# Nanobody edits against a Fusarium Cyanovirin-N domain protein

A loop tryptophan, with a proline just before it, is the landmark of this site on a Cyanovirin-N domain-containing protein from Fusarium. The structures here are computed, and each effect rests on a model's assessment of the interface, with nothing measured.

Target sequence: MMKRIAVFICLLGSTAAAIDRSCVDIKFDSSTNTLSGRCLPYDNSGYLPTALDLDRCFGYDGKELTPDGKNFSDSCNNCRMFTAPDPWWGGKIYWLGCTCDGKAEEATAPIEAAVAHEYVHNENGVLVC

Starting nanobody: EVQLVESGGGLVQPGGSLRLSCAASGRTISTYAMAWYRQAPGKGRELVAGIYSSRYTPYADSVKGRFTISRDNAKNTLYLQMNSLRPEDTAVYYCVAFLVYVDSAGSPEGTLIDYWGQGTLVTVSS

A model of the two together, with the target as the first chain:
């Protein structure tokens, strides 16, 4: 069941490759808020090193970490990466979590915008948003 | 913390159309993965359509080409447009939102939490 759905969606989507399926050695550096790893290009020639400053991908609006925003680190610190299950396809989704505006509850957002691979993703061996 | 209220169900003839709505409150739906599930009598719940973004919307094979999921973030509302309805589409339709919960800072894995509406009944019968 899940295999059929995953195959169908990958074949029909205009999405770039999912991080958890096309990249290895994914790491997050909390001192620079940088996501890094080694990702496959379209021709599958081998994993290429790549890094992405997440301040270019997320902002903070006073309540939430916001995709398509910028400079979340102006309000947020003690950031980390964690994972959670993909509800449809199996595998995992990478998440960003930070302490923002001194609030006790961590602000969180999906790095990958779920399995849709639509936000931070592997574009031909390069992590982009 | 998230409340979901479905509407738009009813009785419709085969070949007809319905539009389901799911109003969300408590949090903005732009940060959630959302879906429509359905449950026919005597069967388990099954995914009908999901949405992570306007460009990534998986559909069950049985509804592809007939159903369209969409989201209006300004209205905090999820929709399911159902066309060319068939008797086998008869089910209770549920709006679902997925949220990740982390019970402490530093946890390497989050827990997926699903919020469900009460459901809206769709009956397709001549």
């Amino acid at each position: 069941m899940m295999k059929r759905i995953a195959v169908f969606i990958c074949l029909l989507g205009s999405t770039a490759a999912a991080i958890d399926r096309s990249c290895v050695d994914i790491k997050f550096d909390s001192s620079t808020n940088t996501l890094s790893g080694r990702c496959l290009p379209y021709d599958n020639s081998g994993y290429l090193p790549t890094a992405l400053d997440l301040d270019r991908c997320f902002g903070y609006d006073g309540k939430e970490l916001t995709p398509d925003g910028k400079n979340f680190s102006d309000s947020c610190n003690n950031c980390r990466m964690f994972t959670a299950p993909d509800p449809w396809w199996g595998g995992k989704i990478y998440w960003l979590g930070c302490t923002c505006d001194g609030k006790a509850e961590e602000a969180t957002a999906p790095i990958e915008a779920a399995v849709a691979h639509e936000y931070v993703h592997n574009e031909n061996g390069v992590l982009v948003c | 913390e998230v409340q979901l209220v479905e509407s738009g169900g009813g009785l419709v003839q085969p070949g007809g159309s319905l539009r389901l709505s799911c109003a969300a409150s408590g949090r903005t739906i732009s940060t959630y993965a959302m879906a429509w599930y359905r449950q026919a009598p005597g069967k388990g719940r099954e995914l009908v359509a999901g949405i992570y973004s306007s460009r990534y919307t998986p559909y069950a094979d049985s509804v592809k080409g007939r159903f369209t999921i969409s989201r209006d973030n300004a209205k905090n509302t999820l929709y399911l447009q159902m066309n060319s309805l068939r008797p086998e589409d008869t089910a209770v339709y549920y709006c679902v939102a997925f949220l990740v919960y982390v019970d402490s800072a530093g946890s390497p894995e989050g827990t997926l939490i699903d919020y469900w509406g009460q459901g809206t009944l769709v009956t397709v019968s001549s």

At the start, binder Y37, L47, Y52 and F98 surround that tryptophan, target W88, while CDR3 pairs its backbone with the target strand at T83. This nanobody is the first working design. Each mutant is compared with the working design of the moment, and edits are carried forward only where stated.

## 1. Y52I/S107W/E109R/G110W

This mutant is predicted to be deleterious. Binder Y52 normally rests against target W88, A114 and V115, while the S107 and G110 backbones hydrogen-bond to target R80 and T83, respectively. Two added tryptophans may crowd that strand, but the mutant has no reliable pose to confirm it.

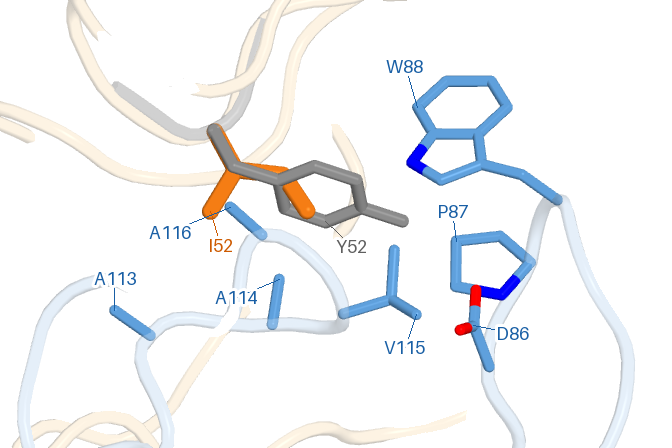
Y52I on the earlier pose, with the old side chain gray, the new one orange and target residues, including W88, A114 and V115, blue. Throughout, dashed lines are the polar contacts of just the one model drawn; the text goes by what most predictions agree on, which may be fewer bonds.

## 2. R55N/P58W/Y59L/G110L

Predicted binding is weaker, and the nanobody's placement is uncertain. The three CDR2 positions start with little or no contact, whereas binder G110 pairs with the backbone of target T83. Leucine may fit that pairing poorly, though its effect is not isolated.

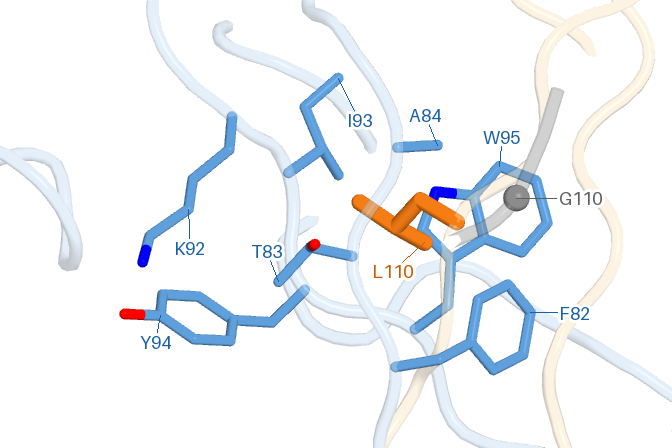
G110L on the earlier pose, near target F82, T83 and A84.

## 3. S53A/Y59F/S107D/L112R

These edits are predicted to be deleterious together, and they yield no dependable pose. Binder L112 lies against target P85 and P87, and a charged arginine is plausibly a poor partner for those nonpolar rings. The other edits could also contribute.

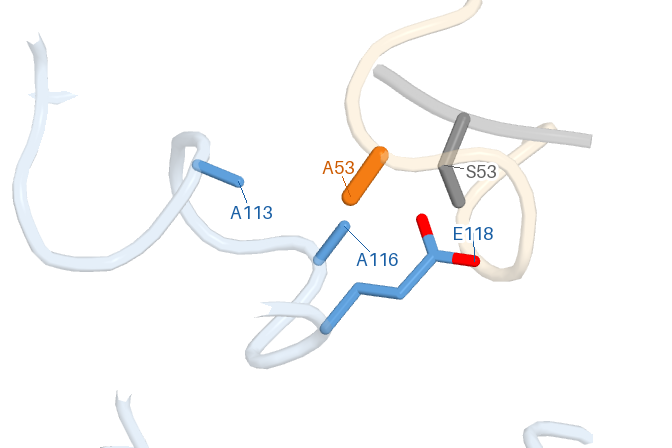
S53A on the earlier pose, with target A113, A116 and E118.

## 4. Y52L/P58A/G106Y/L112G

The mutant has weaker predicted binding. It removes the binder leucine side chain that covers target P85 and P87, along with an aromatic ring beside target W88. Lost packing is a reasonable guess, since the model cannot place the mutant with confidence.

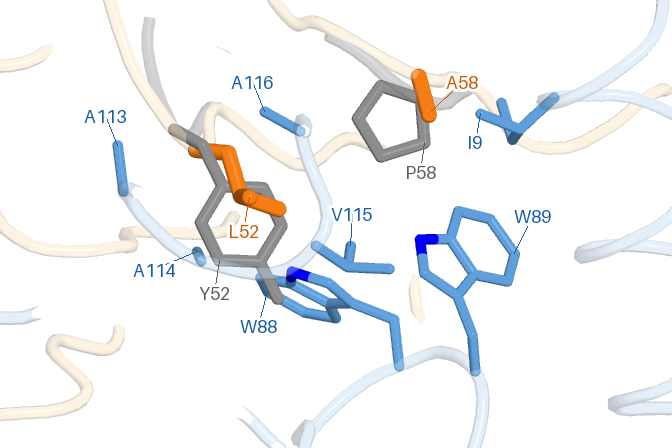
Y52L/P58A on the earlier pose, near target W88, W89 and V115.

## 5. T31N/Y52M

This pair is predicted to be neutral. In a shifted pose, binder M52 keeps target W88 and A114 and trades V115 for P87 and P110, while binder N31 only grazes target E64. A flexible, nonpolar methionine apparently can stand in for the ring.

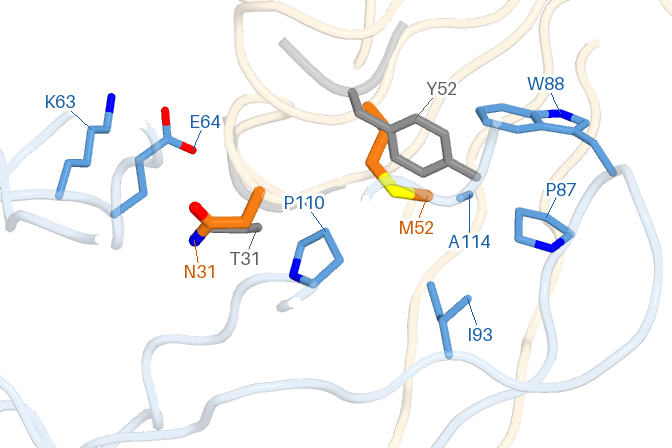
T31N/Y52M, with the old binder laid onto the new pose, near target E64, P87, W88 and P110.

## 6. F98E

On its own, F98E is predicted to be deleterious. The binder's phenylalanine sits against target P87 and W88, and with glutamate no convincing pose emerges. The likely cost is replacing ring packing with a carboxylate that prefers water to this nonpolar surface.

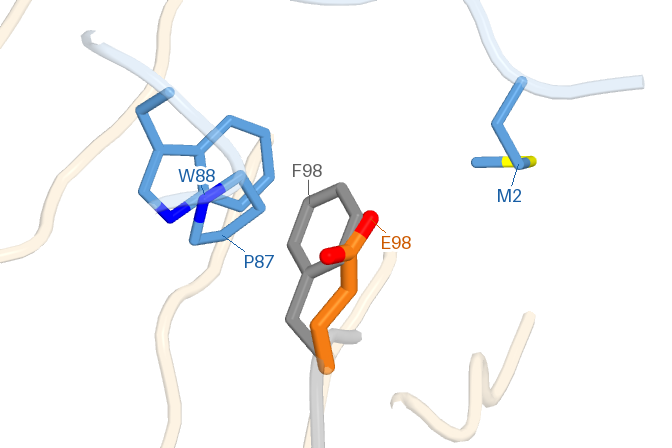
F98E with target M2, P87 and W88.

## 7. M34V/Y52W/F98W/E109N

Predicted binding weakens with this set. Binder Y52 and F98 both touch target W88, so enlarging both may overfill the space around it. With four edits and no trustworthy pose, the cause stays open.

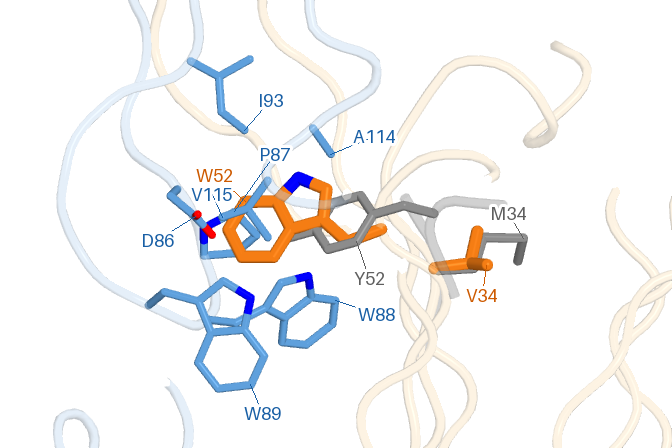
M34V/Y52W on the earlier pose, around target P87, W88 and W89.

## 8. T28A/G106F

Predicted binding is essentially unchanged. Binder G106 only brushes target R80, and after the pose shifts neither new side chain makes a lasting contact. The edits probably matter little because they sit outside the interface.

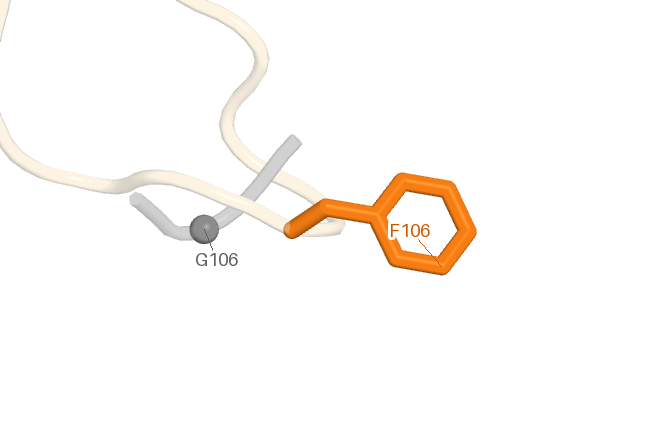
G106F, with the old binder laid onto the new pose and no target residue near enough to draw.

## 9. R55S

R55S is predicted to be neutral. It gives up a marginal contact with target E118, and in the adjusted pose binder R27 forms a salt bridge with target E105. The arginine at 55 seems to contribute little in this working design.

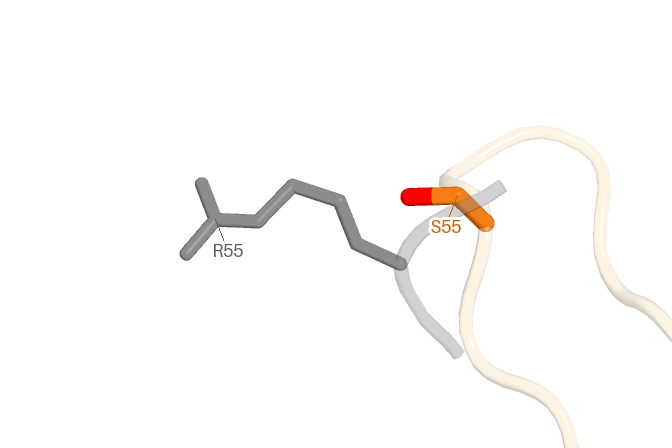
R55S, with the old binder laid onto the new pose and no target residue within drawing range.

## 10. Y56N/F98L/S107D/G110N

The combination is predicted to be deleterious, and its pose is unresolved. Binder Y56 has no stable contact to lose. Likelier causes are the smaller side chain at 98, against target P87 and W88, or the edits at 107 and 110, whose backbones hold target R80 and T83.

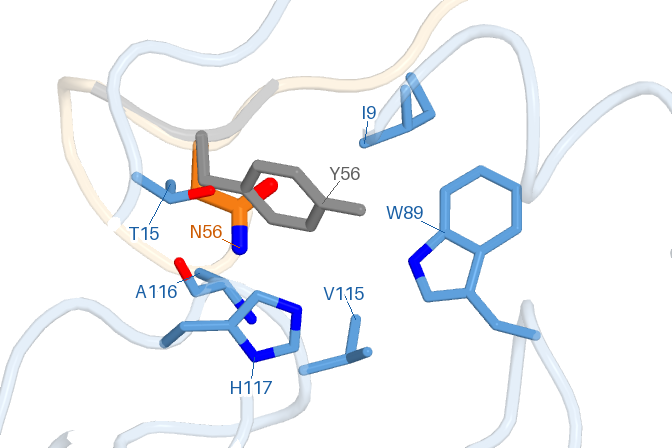
Y56N on the earlier pose, with target W89, V115 and H117.

## 11. T31S/A105P

Predicted binding is stronger, and this mutant becomes the working design. Binder S31 just reaches target E64 and P105 has no persistent contact, but the pose moves and binder A33 meets target P87. Proline may stiffen CDR3 helpfully; the edited residues' own contacts do not explain the gain.

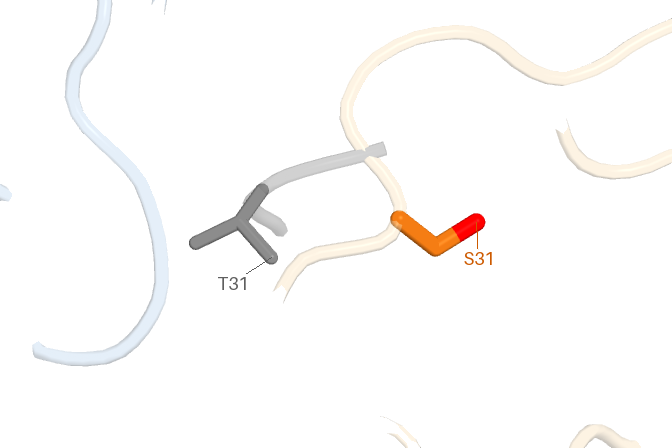
T31S, with the old binder laid onto the new pose and no target residue close enough to show.

## 12. Y56P

This edit is predicted to be beneficial and is carried forward. In the working design, binder Y56 now lies on target V115 and E118. P56 instead packs against target W89 and hydrogen-bonds to it through the backbone. As the pose shifts, binder P58 also reaches target W89, and binder Y52 leaves target P110. Proline's restricted backbone may favor a CDR2 shape that suits this loop.

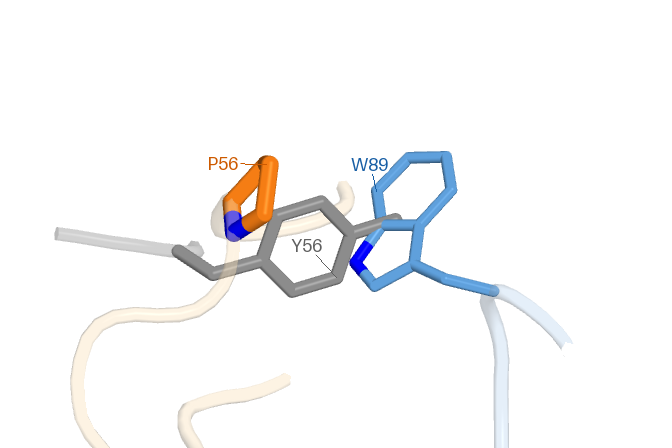
Y56P beside target W89, with the old binder laid onto the new pose.

## 13. A33I/S53H/S54N/G106D

Predicted binding strengthens, and all four edits join the working design. Binder I33 keeps target P87 and W88 and adds W95, as a larger nonpolar side chain might. Binder H53 exchanges target E112 and A114 for P67, N54 gives up serine's hydrogen bond to target E118, and D106 only skims target R80.

In the new pose, binder Y32 gains target E64, A109 and a hydrogen bond to the L65 backbone, while some packing elsewhere is lost. No single edit can take the credit.

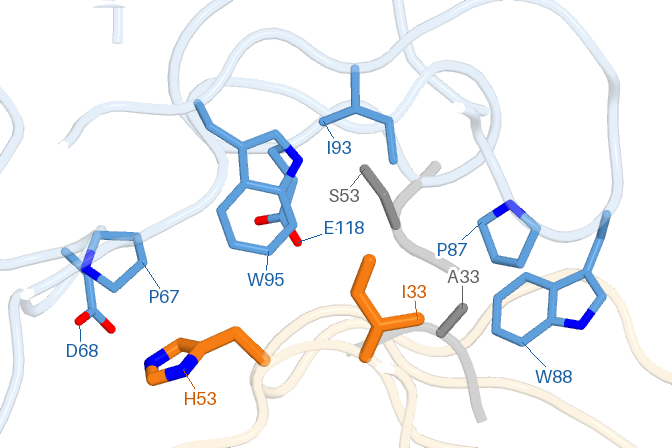
A33I/S53H with target P67, P87, W88 and W95.

## 14. M34L/H53S/R55G/P108T

This mutant is predicted to be strongly deleterious. Binder S53 loses target P67, and G55 loses the packing that R55 now makes on target E118 and Y119. The pose moves, and binder Y32 loses its recently gained contacts. Binder L34 remains marginal and T108 keeps the backbone bond to target T83, which points toward the CDR2 edits.

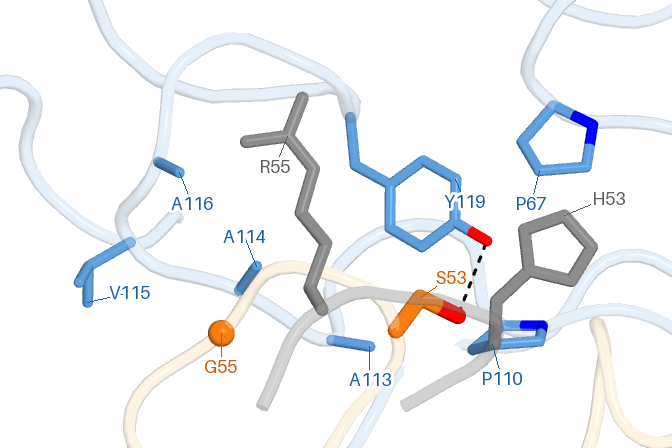
H53S/R55G with target P67, P110, A113 and Y119.

## 15. Y32F

Y32F is predicted to be neutral. Without the hydroxyl, binder F32 loses the hydrogen bond to target L65. Its ring stays on target A109 and P110, leaving E64 and T108 and gaining P67. That bond therefore appears dispensable or offset by the repacking.

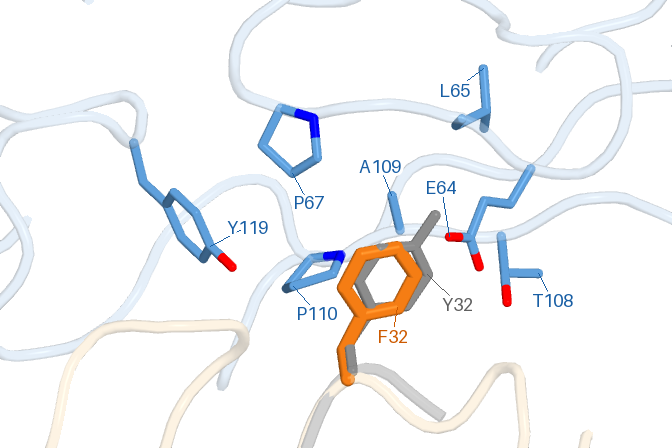
Y32F among target E64, L65, P67, A109 and P110.

## 16. R55G

With R55G alone, predicted binding is much weaker. Glycine cannot replace the long arginine side chain against target E118 and Y119, and it may loosen CDR2. The pose shifts, pulling binder Y32 off target E64, L65 and A109, and new contacts from binder S31, P58 and V100 do not compensate. This edit could account for much of the loss in mutant 14.

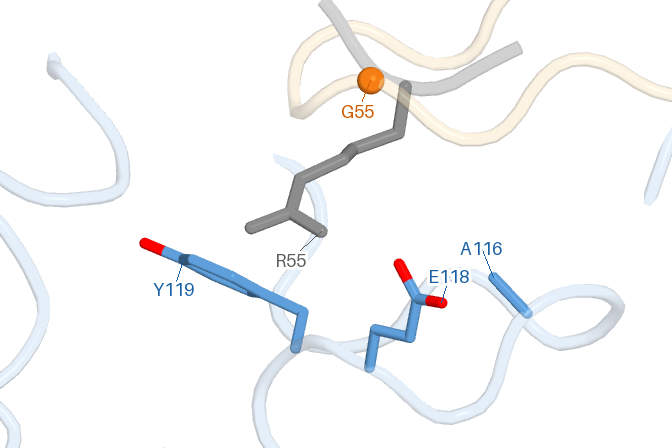
R55G with target A116, E118 and Y119.

## 17. R55G/F98K/V100L/S107A

Together these edits are predicted to be beneficial, and all are kept. Binder K98 retains packing on target P87 and W88 and adds a hydrogen bond to the P87 backbone. Unlike glutamate, lysine offers a long hydrocarbon stem with a donor at its tip, which may explain the contrast with F98E. Binder L100 keeps target F82 and W95 and adds T108, while binder A107 preserves the backbone bond to target R80.

Binder G55 again lacks a steady partner, and Y32 loses the same contacts as before. In this shifted pose, however, binder Y52 gains target P87, P110 and a hydrogen bond to W88. The other three edits, as a group, seem to offset or remove the cost of R55G.

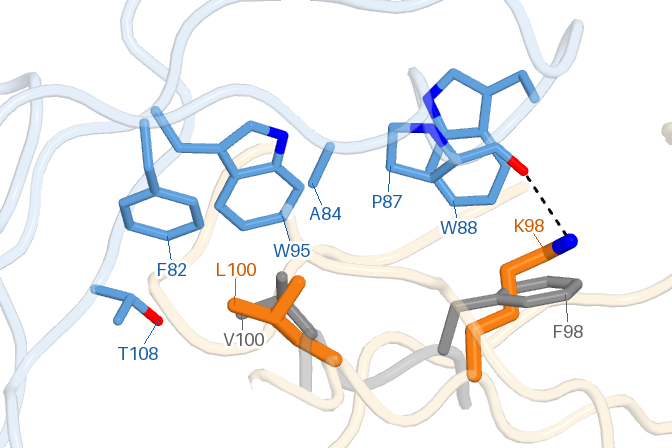
F98K/V100L with target F82, P87, W88, W95 and T108.

## The final design

Mutant 17 is the best overall, with predicted binding far stronger than at the start and an interface modelled with moderate confidence. It carries T31S/A33I/S53H/S54N/R55G/Y56P/F98K/V100L/A105P/G106D/S107A.

Final sequence: EVQLVESGGGLVQPGGSLRLSCAASGRTISSYIMAWYRQAPGKGRELVAGIYHNGPTPYADSVKGRFTISRDNAKNTLYLQMNSLRPEDTAVYYCVAKLLYVDSPDAPEGTLIDYWGQGTLVTVSS

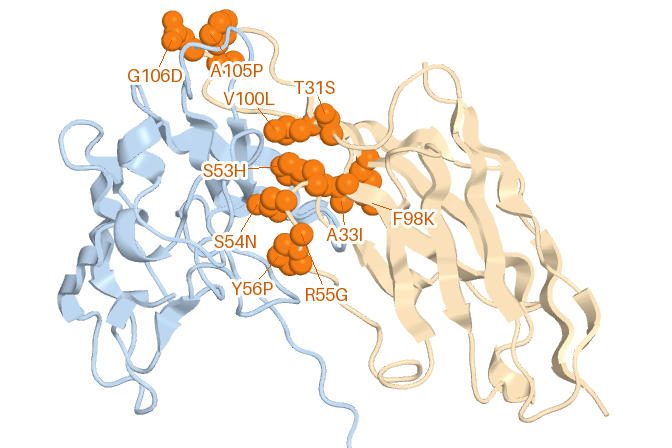
The final complex, target pale blue and binder pale orange, with side chains that differ from the start as orange spheres.

## What this target wants

The predictions favor nonpolar cover for target P87 and W88, supplied by binder I33, A35, L47, Y52, P58, L112 and the stem of K98. Binder position 52 accepts tyrosine or methionine, and 98 accepts phenylalanine or, in the final combination, lysine. Aliphatic side chains at binder 100 and 102 suit the patch around target F82.

Target R80 and T83 are held by the CDR3 backbone, so loop shape probably matters most there. In CDR2, the predictions favor proline at 56, which ends up against target P67, E118 and Y119. The polar H53 and N54 beside it hydrogen-bond to the backbones of target T108 and L65, respectively.

The predictions argue against glutamate at binder 98, and against removing R55 on its own once it packs on target E118 and Y119. Replacing binder G110 or L112, or putting tryptophan at both 52 and 98, is also disfavored, though that evidence comes only from combined edits.